The target is an acyl-CoA thioester hydrolase from Alphaproteobacteria.

Target sequence: MARSDFKFHVTKRVRYAEIDAQRVVFNSRYLEYFDIGITEYWRAAGVYDRWPDHSSPEFHVARAEVDYKVPILLDEEIDICVRASRVGKSSMTFLFELHGAGKDDLRASGQLINVHVAEAQGAPAPVPDEFLFLFEAFEARALRA

Starting minibinder sequence: SVEELAEELESLSPEELLAKAKEVYDSGDEEKIQKFVAGMALAMLKDILAGKKINGKMRKLYKEFYSRNSESGFKEALEKFR

Co-folded model of the target and the binder:
């Protein structure tokens, strides 16, 4: 996995509240960065235009992974790179890389495995075709495994 | 572009669509196949957004591309993009 594999990123500046006692970004904040990235990735793919008012298909995170490589410091700008890697029956896998803004400067990598649920009951259900089509169009490739 | 391809696919008669799909499928060109799948996905998405019923032949061809994909080289190519 390399930065060139990602066509989408969002840039954000690291703020004081995100820093731990060692003066680096606290480990749990990386999952918040992934959430920021995936939110804007979904927006760029058209999810929130298609399903306004938070009516999009519901997913729950089933697995989160973070590999911490190089610390991130206060007031740095970072690029949160995001892409869909594949879609299973009821799940989607999103891959992440964090870089210093505008650089090939890997600070962390990771993934989220999200499981689609049909309704508030939480039962897993097949990823809707319309949702898949948005990301296949955005990524310009097939995603179903 | 995927947008241009989707517009092209939407303009084709059923017979023309099948012929183009077969040409792409038989080419074995992974980049062309991936783009064709994305083009069909976008065309079907545009129907959904317009409140139209999805073109049944396009949906069938889309699924057929995944069937071939799971059997041979297309599946291998997808694994390279992970």

Every structure and binding outcome here is a computed prediction, not a measurement.

Is the Lys35Asn/Leu42Phe/Ile48Phe variant a downgrade from the starting design? On the binder's third helix, Lys35 grazes target Ala140, Leu42 rests on Ala137, and Ile48 lies against Glu130 and Phe133. Yes, a large downgrade is predicted, with no reliable placement on the target. The two new rings may crowd the helix's contact face, though no single substitution can be blamed.

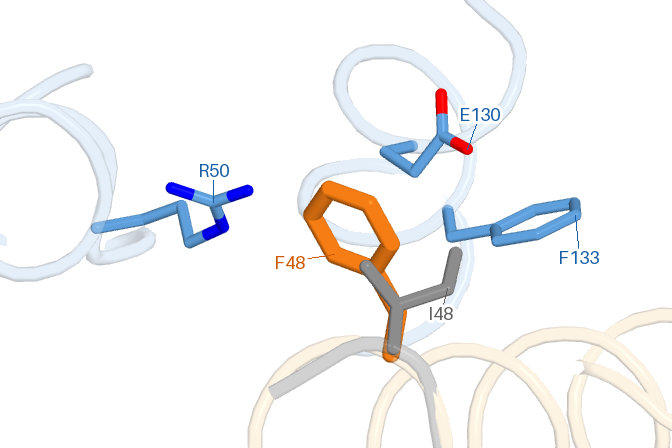
Ile48Phe is shown near target Arg50, Glu130 and Phe133, with the old side chain gray, the new one orange and target residues blue. Each close-up shows one of several predicted models, with close polar atoms joined by dashes; a bond that most other predictions lack is treated as absent in the text.

Is Val37Tyr/Met44Val likely to hurt the interaction? Along the same binder helix, Val37 meets target Ala142 and Met44 meets target Phe133. Yes, predicted binding suffers badly, and the binder's position becomes uncertain. Tyrosine may be too large for the space beside Ala142, while valine may be too short to reach Phe133.

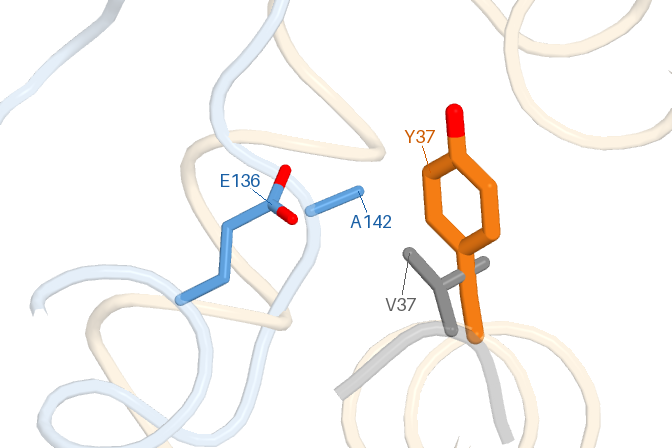
Val37Tyr is overlaid on the earlier pose beside target Glu136 and Ala142.

Is binding preserved in the Leu42Ala/Leu78Val/Phe81Trp variant? Binder Leu42 sits against target Ala137, while Leu78 and Phe81, on the fifth helix, make no lasting target contact. Predicted binding is preserved and improved. Ala42 only brushes Ala137, the other two positions stay out of the interface, and binder Leu45 loses contact with target Glu130. These contacts do not explain the gain, which might reflect less crowding or better packing within the binder. All three substitutions carry forward into the best design so far.

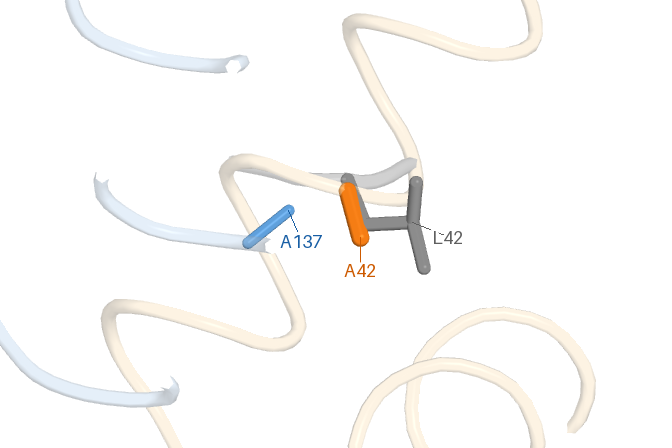
Leu42Ala is shown beside target Ala137.

Would Gln34Tyr/Val37Ala make a stronger or a weaker candidate? Binder Gln34, on the third helix, touches target Arg141 and Ala142 and hydrogen-bonds to the backbone of Ala142, a residue that binder Val37 also contacts. Much weaker, the prediction suggests, and no convincing complex emerges. A rigid tyrosine may be unable to reproduce glutamine's hydrogen bond, and alanine offers less nonpolar surface than valine.

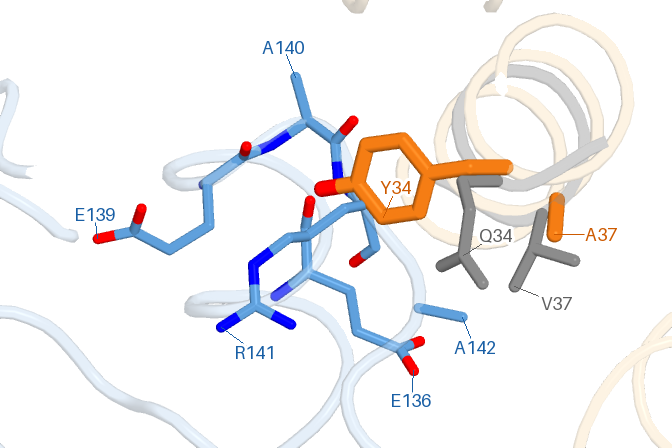
Gln34Tyr/Val37Ala is overlaid on the earlier pose near target Ala140, Arg141 and Ala142.

Is Val37Thr alone a gain or a loss? It replaces the binder valine that lies against Ala142 in a target loop. It is a large predicted loss, leaving the binding arrangement unresolved. Threonine has nearly the shape of valine but trades a methyl for a hydroxyl, so this spot probably needs a nonpolar group. Burying a hydroxyl without a hydrogen-bond partner is generally costly.

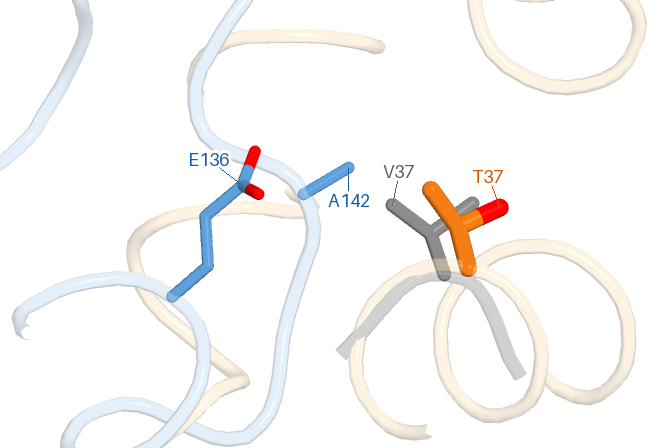
Val37Thr is superimposed on the earlier pose next to target Glu136 and Ala142.

Is Val2Ile/Leu49Glu/Tyr62Asn favourable or unfavourable? Binder Val2, on the first helix, touches target Ala140, and Leu49, on the third, touches Arg50. Binder Tyr62, on the fourth, lies against target Phe133 and Glu136 and hydrogen-bonds to the latter. The combination is computed to be strongly unfavourable, with no dependable bound structure. Losing the tyrosine is a plausible cause, since asparagine has neither its ring nor its reach, but the other substitutions may contribute.

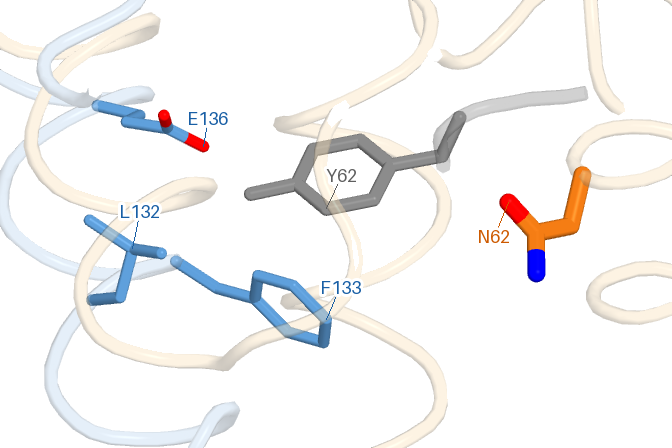
Tyr62Asn is overlaid on the earlier pose near target Leu132, Phe133 and Glu136.

Should Glu10Lys/Lys35Met be considered a downgrade from the best design so far? Binder Glu10, on the first helix, has no regular target partner, and Lys35 only skims target Ala140. No, it is a predicted upgrade. Met35 now settles against Ala140, binder Val2 gains contact with target Ala137, and Lys10 stays out of the interface. An uncharged methionine probably suits alanine's methyl group better than lysine does, although its effect cannot be separated from the charge reversal at position 10. Both substitutions are kept.

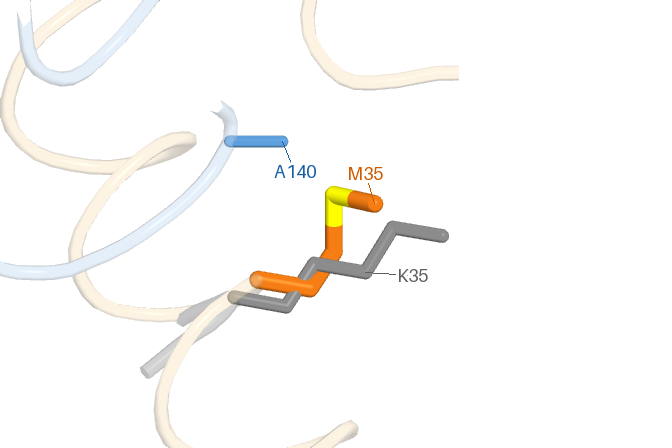
Lys35Met is shown next to target Ala140.

Is Tyr66Arg likely to hurt the interaction? Binder Tyr66, on the fourth helix, rests against target Ala142 and Arg144, and hydrogen-bonds to Glu136 and to the backbone of Leu143 and Arg144. Yes, it is expected to hurt. Arg66 makes only glancing contact with target Val87 and Leu132, though binder Leu45 picks up target Phe133. Arginine could in principle pair with Glu136, but no such salt bridge appears, and losing the tyrosine's network probably accounts for the decline.

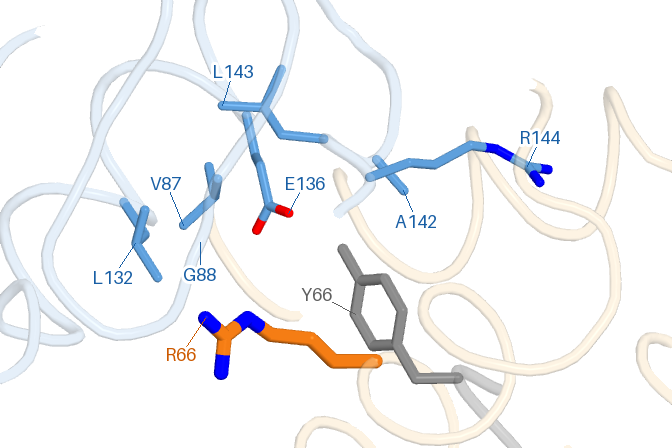
Tyr66Arg is shown with target residues including Val87, Leu132, Glu136 and Arg144.

Is binding preserved with Gln34Glu? Binder Gln34 contacts target Arg141 and Ala142 and hydrogen-bonds to the Ala142 backbone. No, predicted binding is reduced. Glutamate keeps all of these contacts, so they do not explain the result. It forms no salt bridge with Arg141, and its charge may carry a cost that nothing repays.

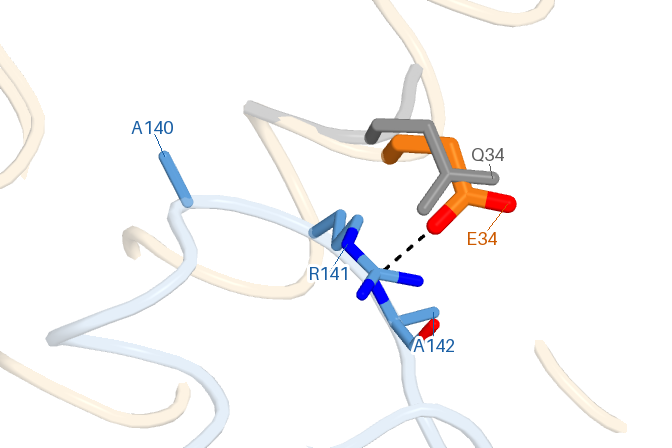
Gln34Glu is shown beside target Ala140, Arg141 and Ala142.

Would Met44Ala/Leu45Tyr be a stronger or a weaker candidate? These neighbours on the binder's third helix contact target Phe133 and Leu134, respectively. Far weaker, according to the prediction, which gives no trustworthy placement. Alanine may leave a gap over Phe133, while tyrosine may be too bulky or polar for the space beside Leu134.

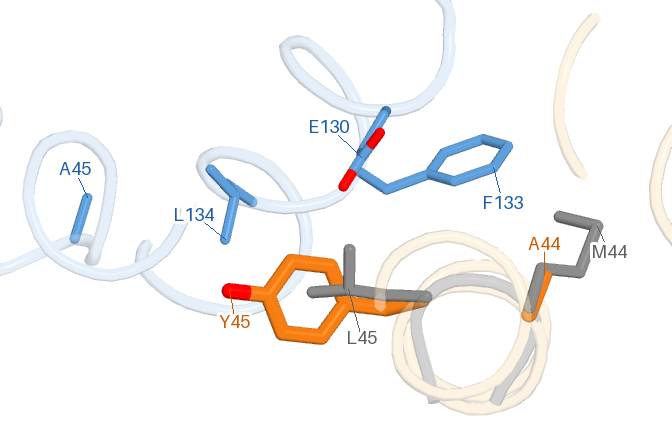
Met44Ala/Leu45Tyr is overlaid on the earlier pose near target Glu130, Phe133 and Leu134.

Is Val2Trp/Ile48Asn a gain or a loss? Binder Val2 touches target Ala137 and Ala140, and binder Ile48 covers target Glu130 and Phe133. It is modelled as a heavy loss, and the bound arrangement is in doubt. Asparagine would put a polar amide where hydrocarbon meets the Phe133 ring, and tryptophan may not fit beside the two alanines. Either could be responsible.

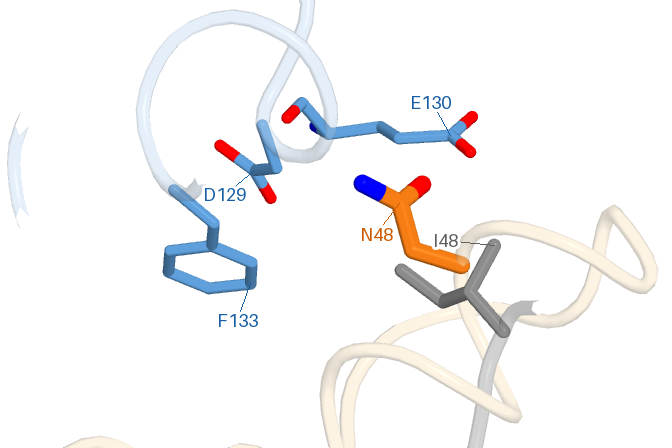
Ile48Asn is shown with target Asp129, Glu130 and Phe133.

Is Lys10Glu/Gly39Ala/Met40Gln favourable or unfavourable? None of these binder residues consistently touches the target. The first substitution restores the original glutamate, and the other two lie on the third helix. The prediction is sharply unfavourable, with no well-defined complex. Direct contacts offer no explanation, but an added methyl at 39 or a polar group at 40 might disturb the packing that holds this helix in place.

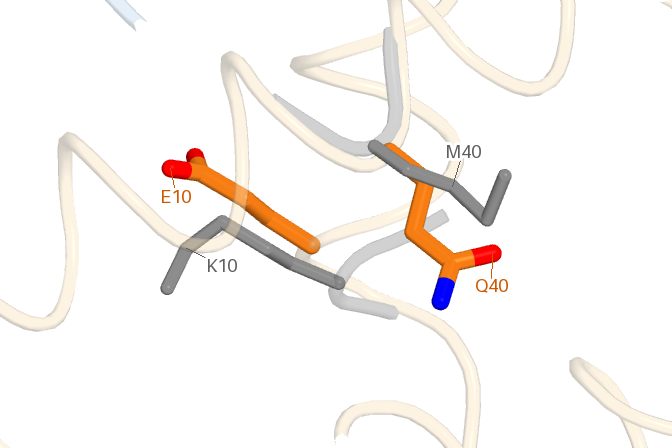
Lys10Glu/Met40Gln is overlaid on the earlier pose, with no target residue close enough to draw.

Is Tyr66Trp a downgrade from the best design so far? Binder Tyr66 links target Glu136 with the loop from Ala142 to Arg144 through hydrogen bonds and packing. Yes, a steep downgrade is predicted. Trp66 still leans on Arg144 but loses Ala142 and the hydrogen bonds. Together with the arginine result, this suggests that the site needs tyrosine's particular combination of a flat ring and a hydroxyl at its tip.

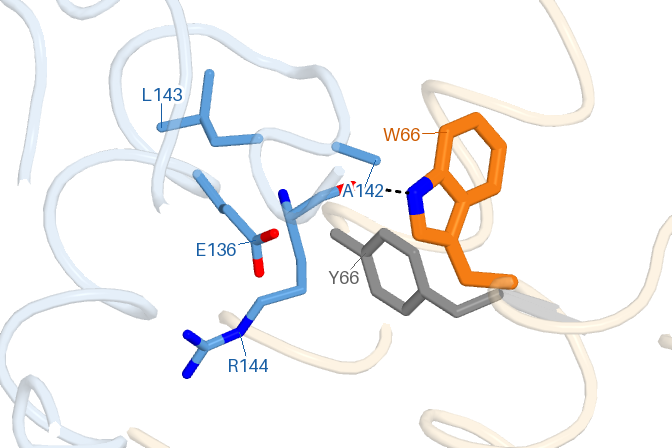
Tyr66Trp is shown beside target Glu136, Ala142, Leu143 and Arg144.

Is Leu49Ala/Tyr62Phe likely to hurt? Binder Leu49 lies along target Arg50, while binder Tyr62 contacts target Phe133 and hydrogen-bonds to Glu136. Yes, predicted binding drops greatly, and the binder cannot be placed with confidence. Phenylalanine keeps the ring but lacks the hydroxyl that bonds to Glu136, and alanine lacks leucine's reach. Either loss could matter.

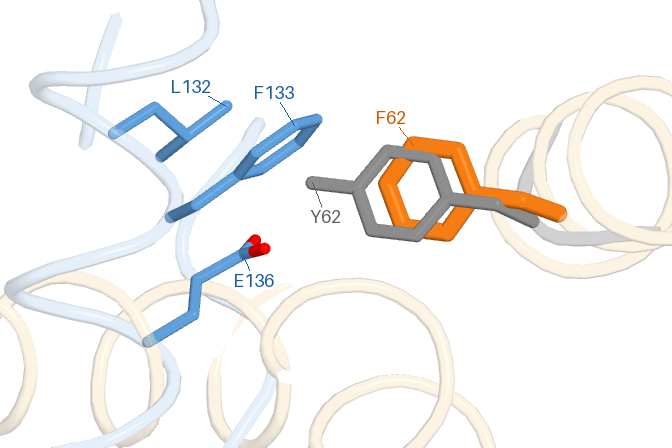
Tyr62Phe is superimposed on the earlier pose near target Leu132, Phe133 and Glu136.

Is binding preserved in the Leu45Phe/Tyr66Leu variant? Binder Leu45 touches target Leu134, and binder Tyr66 engages target Glu136 and the loop from Ala142 to Arg144. No, it is predicted to be much reduced, without a credible bound structure. Leucine cannot supply the tyrosine's hydrogen bonds, which fits the other results at 66, and a ring at 45 may add crowding.

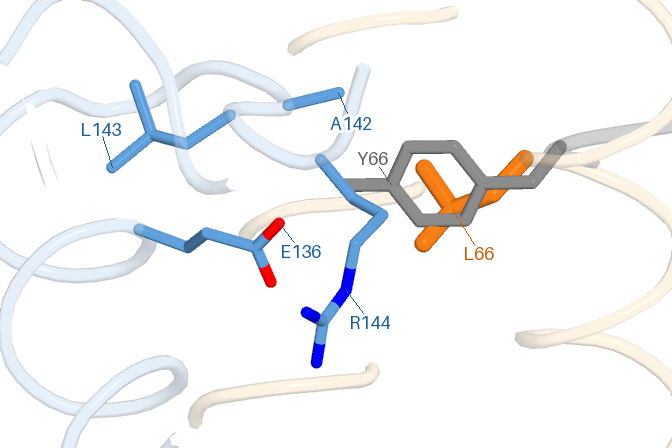
Tyr66Leu is overlaid on the earlier pose beside target Glu136, Ala142, Leu143 and Arg144.

Would Leu45Ala alone make a stronger or a weaker candidate? It shortens the binder side chain that meets target Leu134. Stronger, the prediction indicates. Binder Ala45 touches both Phe133 and Leu134, and contacts form between binder Ala41 and target Glu136, binder Ala42 and target Ala137, and binder Ile48 and target Arg50. In exchange, binder Val2 leaves Ala137, and binder Gln34 loses target Arg141 and its hydrogen bond to Ala142. The smaller side chain probably lets this part of the helix sit closer to the target. The substitution is kept.

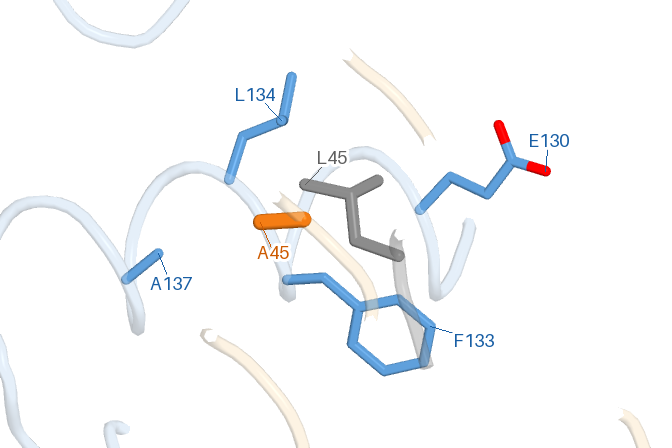
Leu45Ala is shown with target Glu130, Phe133, Leu134 and Ala137.

The best design overall carries Glu10Lys/Lys35Met/Leu42Ala/Leu45Ala/Leu78Val/Phe81Trp. It is predicted to bind far better than the starting design, and its interface is modelled with confidence.

Final sequence: SVEELAEELKSLSPEELLAKAKEVYDSGDEEKIQMFVAGMAAAMAKDILAGKKINGKMRKLYKEFYSRNSESGFKEAVEKWR

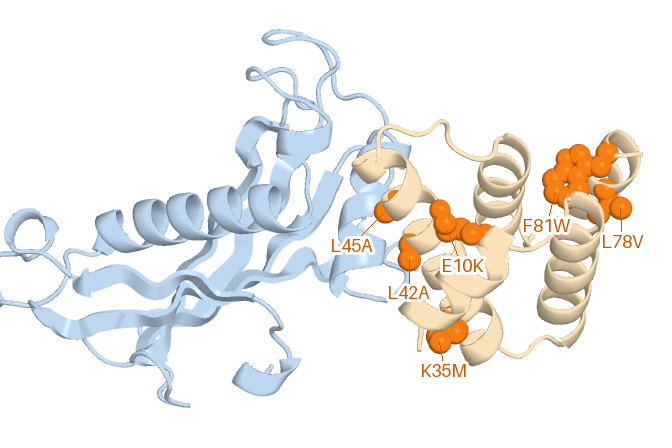
The whole final complex is shown with the target pale blue, the binder pale orange and the side chains that differ from the start as orange spheres.

The predictions favour a binder that lays a close-fitting nonpolar face over target Phe133, Leu134 and Ala137. Small residues suit the middle of that face, at binder positions 41, 42 and 45, though only the benefit of Ala45 is shown in isolation. Around them, binder Met44, Ile48 and Ile54 cover Phe133, and Leu49 reaches target Gly46 and Leu134. Binder position 37 appears to need a compact nonpolar side chain such as valine against target Ala142.

For polar contacts, the predictions favour keeping binder Tyr62 and Tyr66, both hydrogen-bonded to target Glu136, with the clearest evidence at 66. Binder Arg59 forms salt bridges with target Asp129 and Glu130, although no variant tests it. The predictions argue against replacing either tyrosine, putting a hydroxyl at 37 or placing a negative charge at 34. Less directly, the combined substitutions warn against large rings on the third helix's contact face, a shorter side chain at 44 and a polar one at 48.